A tyrosine, set one helical turn from a lysine, marks the binding site on this target, a helix-turn-helix transcriptional regulator from Actinomycetota. The site also takes in nearby loops and a long, leucine-rich helix.

Target sequence: MPTDSLGTAIRAARAAHGLSLQQVAERAGCSPGYVHKLEMDRVRTPSPRVLAGLAEALGLPYDQLMGAAGYEPLATAPTPPAMPGAIKRYSNAHIVKLLEEVQRELAAIRELLATTIRVQ

The starting design is a three-helix minibinder of 87 residues: NSNLSPGEKEELEDAENLMRILEIIRELRKEFKPVFKEQMKIASKDDQKEMKEIREQMDNALDEYDYALYVFHFRKQLRLFRKILAQ

Predicted starting complex, target first:
Amino acid sequence: MPTDSLGTAIRAARAAHGLSLQQVAERAGCSPGYVHKLEMDRVRTPSPRVLAGLAEALGLPYDQLMGAAGYEPLATAPTPPAMPGAIKRYSNAHIVKLLEEVQRELAAIRELLATTIRVQ
Amino acid sequence: NSNLSPGEKEELEDAENLMRILEIIRELRKEFKPVFKEQMKIASKDDQKEMKEIREQMDNALDEYDYALYVFHFRKQLRLFRKILAQ
Repeated sequence: MPTDSLGTAIRAARAAHGLSLQQVAERAGCSPGYVHKLEMDRVRTPSPRVLAGLAEALGLPYDQLMGAAGYEPLATAPTPPAMPGAIKRYSNAHIVKLLEEVQRELAAIRELLATTIRVQ
Repeated sequence: NSNLSPGEKEELEDAENLMRILEIIRELRKEFKPVFKEQMKIASKDDQKEMKEIREQMDNALDEYDYALYVFHFRKQLRLFRKILAQ
């Protein structure tokens, strides 16, 4: 069996299906740039969500992609994500809460900078 | 066309709000960029490595269209930057 890298396996399967980077990316729920980085083996920790979407889109076994990405093989039957390739949606309230936390960090930074700039 | 279903209108409004959020973050990063660059020159090697990992996490979050994860990592970036500034 060939022991292709993750990127080689993805590229070969995409070429075999005649799909563009954008077409594969749409099905996998990521940017075409992310697919390109995966094909070049330039993503250190590939997203399991995206790998599941690629497996389904390209007809590749999920376990093969996870193994090629360096994840540990499961001792029992592996369980793919329930919604392969699905983009995770967050509520507006959750996003607002995260932004409020960002605003608090920015306020602290601005206060520190104001103290430092005043010494100059 | 303005004749979108209610679900399609909500998705479009969410996308526009996310784009505004990303623009705000971009402008904030531009504001701190000169001080950030100077502080990273004198930051410890451990802090420099951690900052590089956070930036990679932010780039990948955008590529995965996970904007909440992007904001989560951006908050981590700001927290580390504040720690470095306070030393």

The binder's second helix and the loop after it lie near that tyrosine, the target's Tyr34, while its first and third helices follow the long target helix. All structures and binding outcomes here are computed predictions, not measurements.

Each candidate makes two edits to the parent sequence, the best design so far. Edited residues always belong to the binder, and the residues they touch belong to the target.

## Candidate 1

The edits are aspartate in place of Glu64, which touches the target's Tyr34, Ser47 and Arg49, and leucine in place of Arg79, which forms a salt bridge with Glu105. The modelled interface deteriorates, and the binder has no reliable placement. Either the shorter acid or the missing charge pair could be responsible.

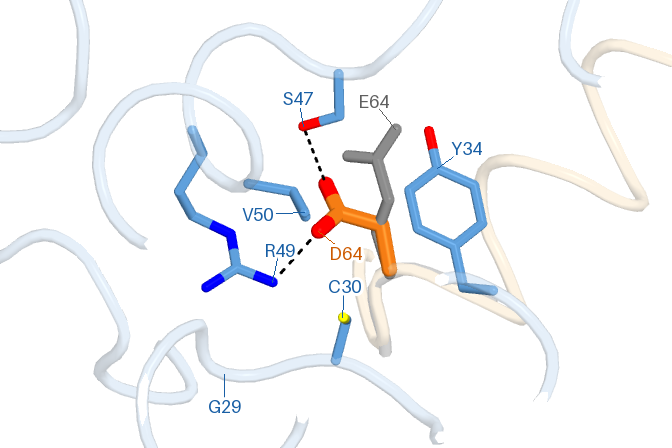
Aspartate (orange, new) in place of Glu64 (gray, old), with the target's Tyr34, Ser47 and Arg49 in blue. Throughout, dashed lines are the polar contacts of just the one model drawn; the text follows the consensus of the predictions, so the two can differ.

## Candidate 2

This candidate has aspartate in place of Asn60, which contacts the target's Tyr34 and Lys37, and phenylalanine in place of Leu78, which rests against Glu105, Leu106 and Ile109. It comes out behind in the prediction. No dependable bound structure emerges, so contacts cannot show which edit matters.

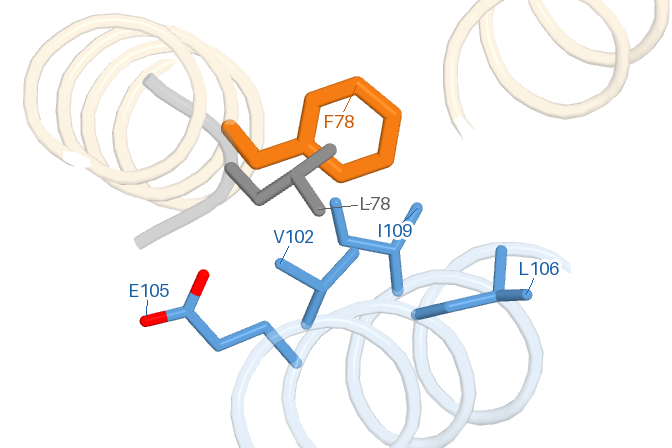
Phenylalanine in place of Leu78, beside the target's Val102, Glu105, Leu106 and Ile109.

## Candidate 3

Phenylalanine in place of Leu78 returns at the same patch, now with glutamate in place of Gln57, which has no steady partner. Computed binding goes up sharply, and this becomes the parent sequence.

Phe78 keeps leucine's contacts and adds the target's Val102, while Glu57 remains unengaged. The binder shifts, bringing its Asp14 and Asn17 onto the target's Asn92. The ring plausibly fills the hydrophobic patch better, but it also appeared in candidate 2, so the accompanying edit seems to matter.

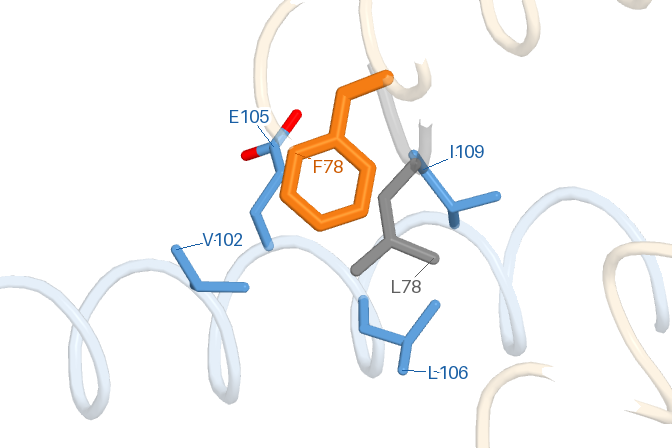
Phenylalanine in place of Leu78, facing the target's Val102, Glu105, Leu106 and Ile109.

## Candidate 4

Glutamine goes back in place of the unengaged Glu57, with isoleucine in place of Arg75, the salt-bridge partner of the target's Glu101. The modelled interface deteriorates severely, leaving no trustworthy pose. Both edits remove a charge, so lost electrostatic attraction is one possible cause.

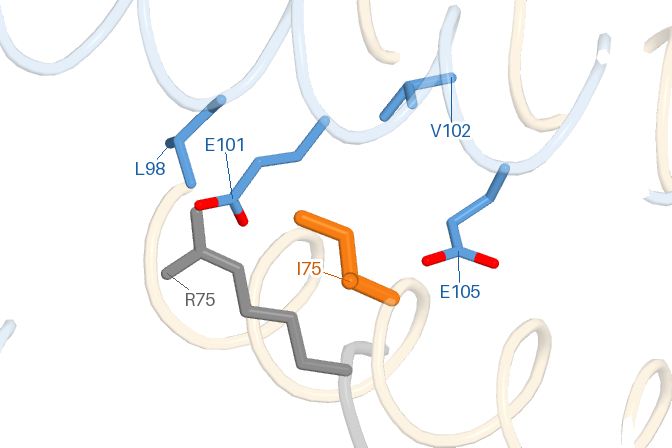
Isoleucine in place of Arg75, near the target's Leu98, Glu101, Val102 and Glu105.

## Candidate 5

The edits are tyrosine in place of Leu18, which grazes the target's Asn92, and alanine in place of Glu64, which hydrogen-bonds to Ser47 and Arg49. The candidate is expected to be a much stronger binder, and it becomes the parent sequence.

Tyr18 settles against Asn92, while Ala64 meets Tyr34 and keeps the backbone bond to Arg49. The binder's Glu57 now hydrogen-bonds to the backbone of the target's Arg44 and Thr45. A smaller residue at 64 may let the second helix seat better, though neither edit is tested alone.

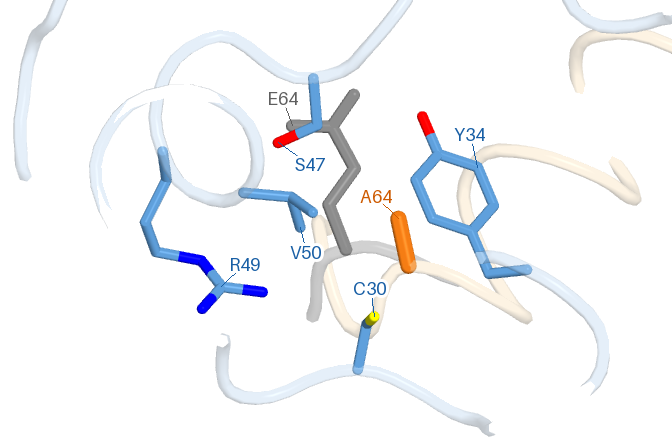
Alanine in place of Glu64, among the target's Tyr34, Ser47 and Arg49.

## Candidate 6

Next come glutamine in place of Asn60, which contacts the target's Lys37 and Val43, and glutamate in place of Phe78, which covers Val102, Glu105, Leu106 and Ile109. Computed binding goes down steeply.

Glu78 loses Val102 and Leu106 and sits close to Glu105, probably trading hydrophobic burial for repulsion between acids. Gln60 bonds to the backbone of the target's Arg42 and Arg44, while the binder's Glu57 loses its own backbone partners.

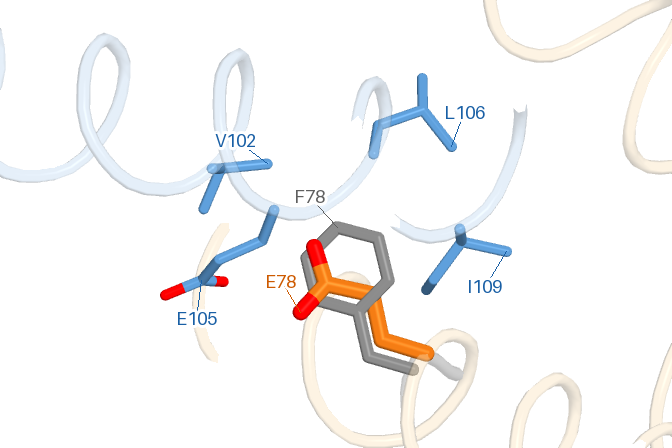
Glutamate in place of Phe78, beside the target's Val102, Glu105, Leu106 and Ile109.

## Candidate 7

This candidate carries serine in place of Asn60, the hydrogen-bond partner of the target's Lys37, and valine in place of Leu69, which leans on Ser47. It comes out far behind in the prediction. Ser60 only brushes Tyr34 and Lys37, and Val69 has no consistent contact. Both side chains may simply be too short.

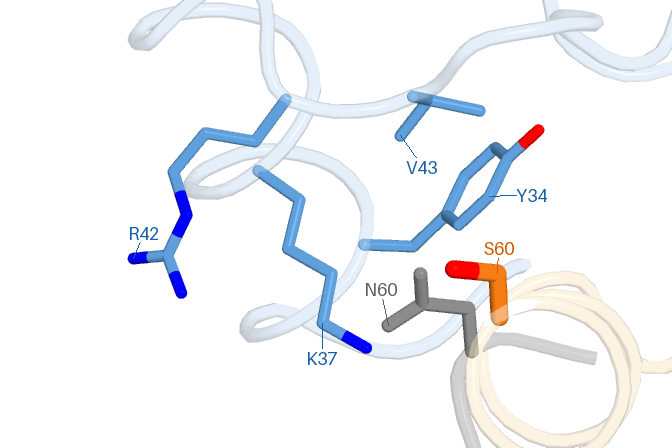
Serine in place of Asn60, near the target's Tyr34, Lys37 and Val43.

## Candidate 8

Leucine goes in place of both Glu57, which hydrogen-bonds to the target's Arg44 and Thr45, and Tyr70, which touches Leu99. A much weaker binder is expected. Leu57 hardly reaches the loop, and Leu70 loses Leu99. A leucine side chain cannot form hydrogen bonds, which likely explains part of the loss.

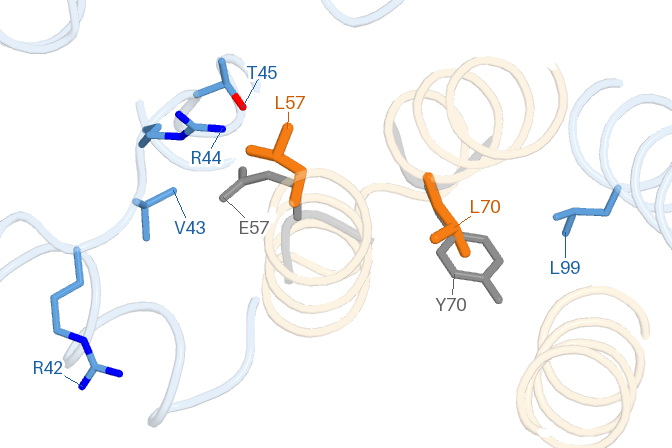
Leucine in place of Glu57 and Tyr70, with the target's Arg44, Thr45 and Leu99.

## Candidate 9

The edits are leucine in place of Ile21, nestled against the target's Asn92, Ile95 and Leu99, and histidine in place of the loop residue Asp66, which hydrogen-bonds to Ser47. The modelled interface deteriorates badly, and the binder's position becomes uncertain. Altered branching or a disturbed loop could be the cause, but there are no reliable contacts to check.

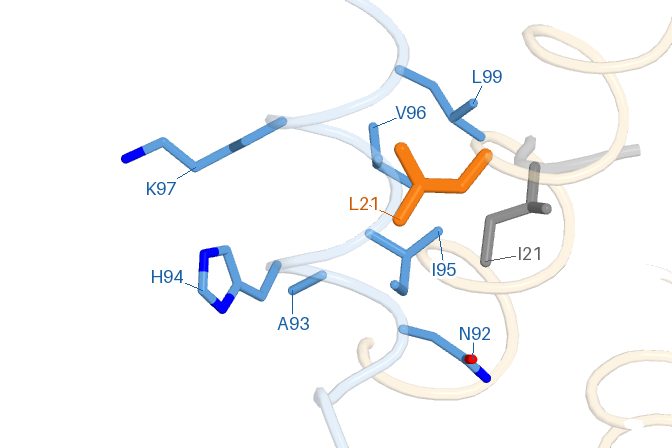
Leucine in place of Ile21, laid onto the parent's pose near the target's Asn92, Ile95 and Leu99.

## Candidate 10

Here there is phenylalanine in place of Gln39, which touches the target's Leu113, and glutamate in place of Ala64, which sits against Tyr34. Computed binding goes down.

Phe39 adds Ile109, and Glu64 hydrogen-bonds to Tyr34 and reaches Ser47 and Val50. However, the binder's Glu57 lets go of the target's Arg44, suggesting that local gains can cost a more valuable contact elsewhere.

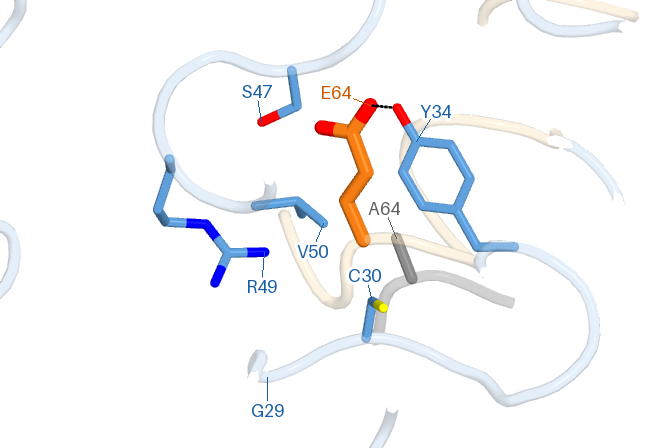
Glutamate in place of Ala64, among the target's Tyr34, Ser47, Arg49 and Val50.

## Candidate 11

This candidate has lysine in place of Tyr18, which rests on the target's Asn92, and glutamine in place of Glu57, which holds Arg44 and Thr45. It is expected to be a weaker binder. Both new residues merely skim those partners. Glutamine is about the size of glutamate, so the loop's backbone NH groups may prefer a charged acceptor.

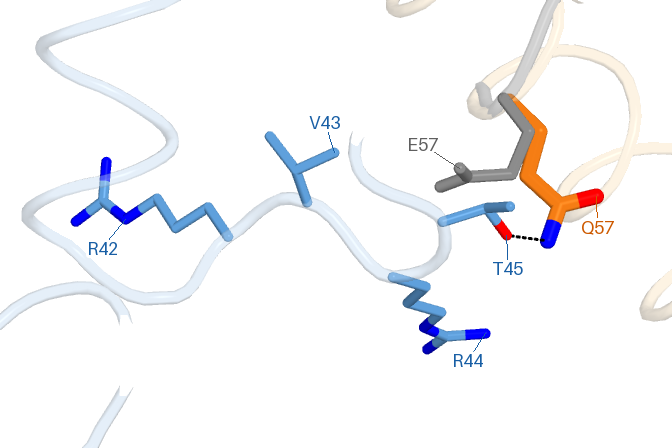
Glutamine in place of Glu57, beside the target's Arg44 and Thr45.

## Candidate 12

The first helix receives arginine in place of Glu31, which grazes the target's Leu106 and Arg110, and alanine in place of Val35, which presses against both. The prediction puts this candidate far behind.

Arg31 finds no stable partner, Ala35 meets Leu113 instead, and the binder shifts, pulling its Asp14 off the target's Asn92. Reduced packing or a positive charge near Arg110 might drive the movement.

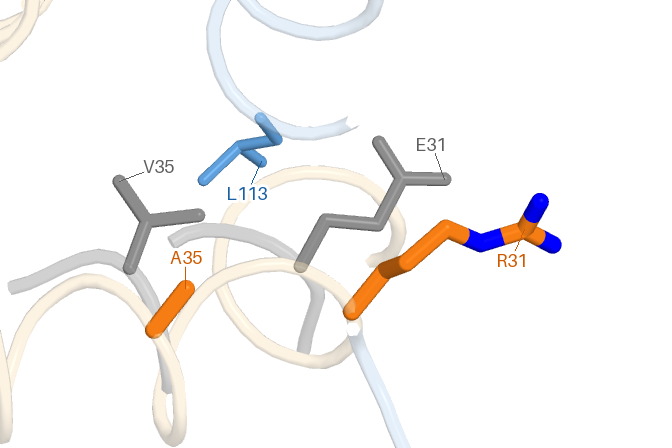
Alanine in place of Val35 and arginine in place of Glu31, with the target's Leu113 and the parent laid onto the new pose.

## Candidate 13

Two starting residues return: glutamate in place of Ala64, beside the target's Tyr34, and leucine in place of Phe78, on the patch from Val102 to Ile109. The modelled interface deteriorates greatly. Leu78 misses Val102, Glu64 makes only glancing contacts, and the binder's Glu57 loses its bonds to the target backbone. Both regions of the interface probably suffer.

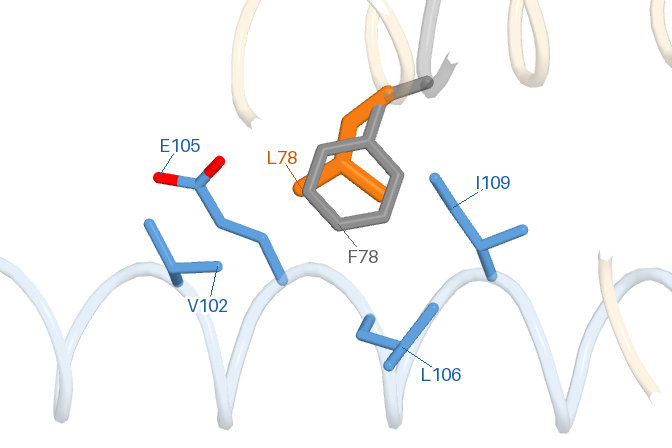
Leucine in place of Phe78, facing the target's Val102, Glu105, Leu106 and Ile109.

## Candidate 14

The edits are tryptophan in place of Tyr65, which lies over the target's Gly29, Cys30 and Ser31, and leucine in place of Arg82, which pairs with Glu105 and touches Ile109. Computed binding is about level, and the parent sequence stays.

Trp65 preserves tyrosine's contacts. Leu82 disengages, but the binder's Arg75 takes up a salt bridge with Glu105, which may compensate.

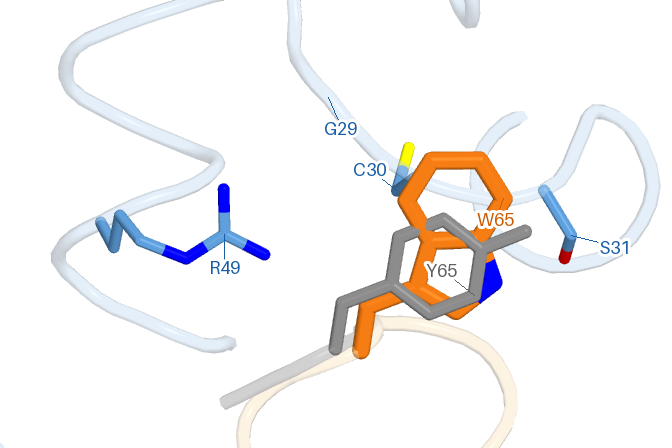
Tryptophan in place of Tyr65, with the target's Gly29, Cys30, Ser31 and Arg49.

## Candidate 15

This candidate carries valine in place of Glu38, which touches the target's Leu113 and Ile117, and threonine in place of Val71, which meets Leu98, Leu99 and Val102. The prediction is roughly a tie, and neither edit is kept. All those contacts persist, perhaps because threonine mimics valine's shape and the packing at 38 needs no charge.

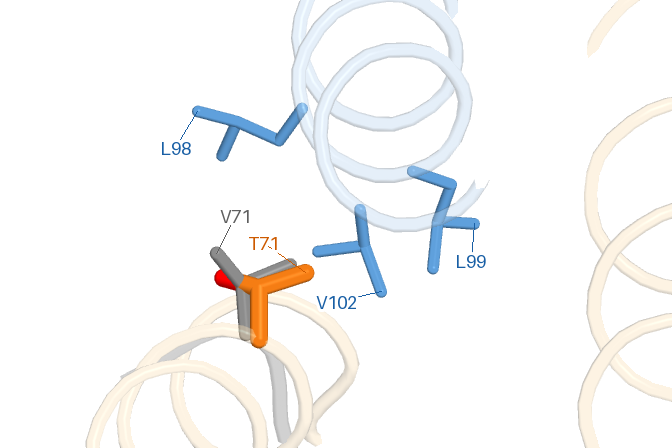
Threonine in place of Val71, beside the target's Leu98, Leu99 and Val102.

## Candidate 16

Next come alanine in place of Phe32, which touches the target's Leu106, and phenylalanine in place of Ala64, which contacts Tyr34 and Arg49. Computed binding goes down a long way. Ala32 still reaches Leu106, but Phe64 has no lasting contact and the binder's Glu57 leaves the target's Arg44. The ring is probably too bulky for alanine's niche.

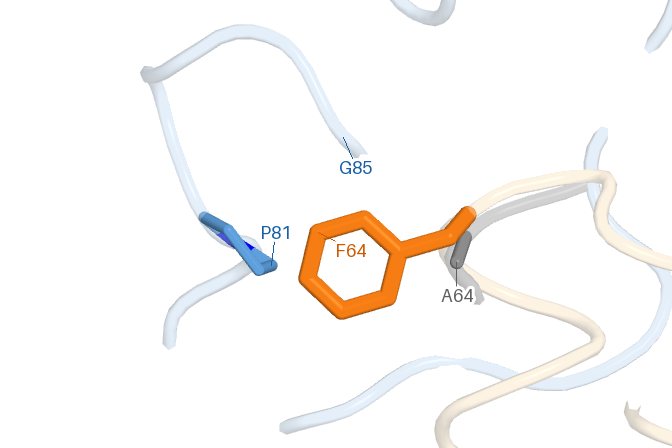
Phenylalanine in place of Ala64, with the target's Pro81 and Gly85 and the parent laid onto the new pose.

## Candidate 17

The edits are tyrosine in place of Asp14 and glutamate in place of Asp66, which hydrogen-bond to the target's Asn92 and Ser47 respectively. The result is expected to be a far weaker binder, and it settles into no convincing pose. Either larger side chain might spoil a hydrogen bond, but the cause is unresolved.

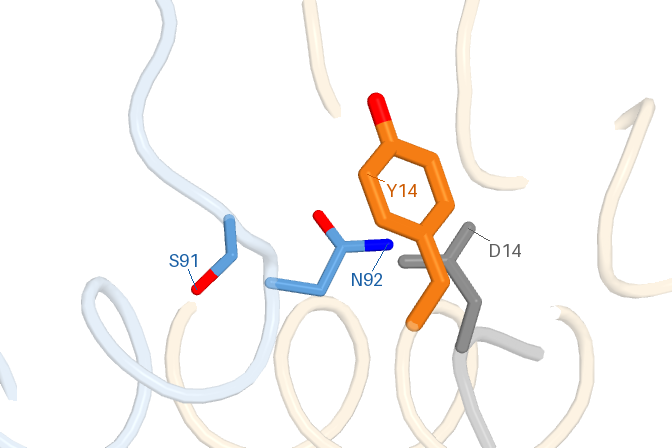
Tyrosine in place of Asp14, laid onto the parent's pose near the target's Ser91 and Asn92.

## Candidate 18

This candidate has tyrosine in place of Ile25, which touches the target's Leu99, and tryptophan in place of Phe78, on the patch from Val102 to Ile109. It comes out far behind in the prediction.

Tyr25 meets Val102, Trp78 retains only Ile109, and the binder moves, separating its Asp14 from the target's Asn92. The added bulk may crowd the helices out of register.

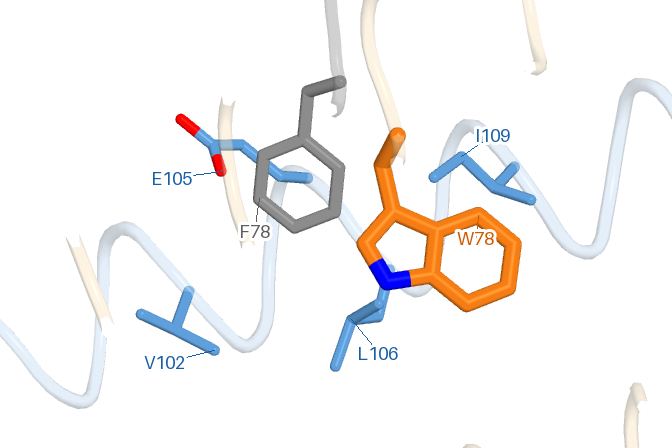
Tryptophan in place of Phe78, near the target's Val102, Glu105, Leu106 and Ile109.

## Candidate 19

The edits are glutamate in place of Asp14, bonded to the target's Asn92, and valine in place of Leu28, which touches Val102 and Gln103. The modelled interface holds about steady, and the parent sequence is retained. Both new residues keep those partners, likely because each preserves the original chemistry.

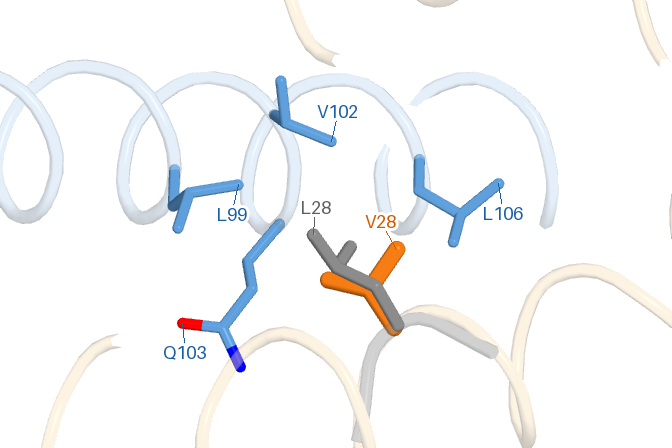
Valine in place of Leu28, beside the target's Leu99, Val102, Gln103 and Leu106.

## What the predictions favor

The best design is candidate 5, which is predicted to bind far better than the start. It carries tyrosine in place of Leu18, glutamate in place of Gln57, alanine in place of Glu64 and phenylalanine in place of Leu78.

Final sequence: NSNLSPGEKEELEDAENYMRILEIIRELRKEFKPVFKEQMKIASKDDQKEMKEIREEMDNALDAYDYALYVFHFRKQFRLFRKILAQ

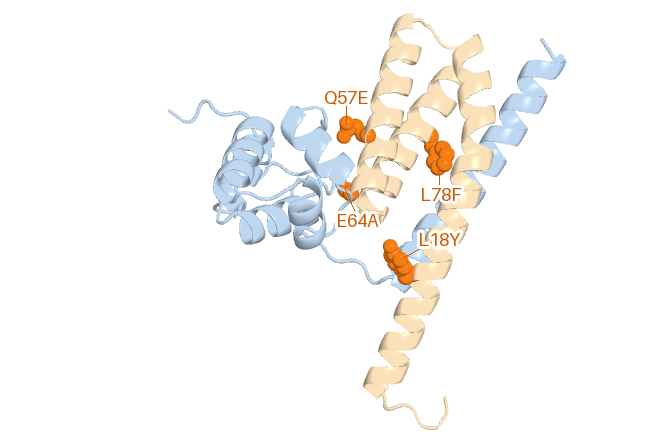
The final complex, with the target pale blue, the binder pale orange and side chains that differ from the start as orange spheres.

Because the edits come in pairs, preferences at single positions are inferences. Along the target's long helix, the predictions favor closely fitted hydrophobic packing. Phenylalanine suits binder position 78, where candidates with leucine, tryptophan or glutamate fare much worse. The binder's Ile21, Ile25 and Val35 extend that packing, and its Arg75 pairs with the target's Glu101. Around the target's Asn92, the favored binder has either acid at 14 and tyrosine at 18.

Near the target's Tyr34, the predictions favor a small alanine at binder position 64, asparagine at 60, an aromatic ring at 65 and aspartate at 66. Glutamate at 57 holds the backbone of the target's Arg44 and Thr45, a grip that loosens in many losing candidates.

Binder positions 28, 38, 71 and 82 tolerate the edits tried. The changes to avoid, as modelled, are added bulk at 64, an acid at 78 facing the target's Glu105, removal of the charge at 57, and extra local contacts that come at the expense of the hydrogen bonds to the target's loop.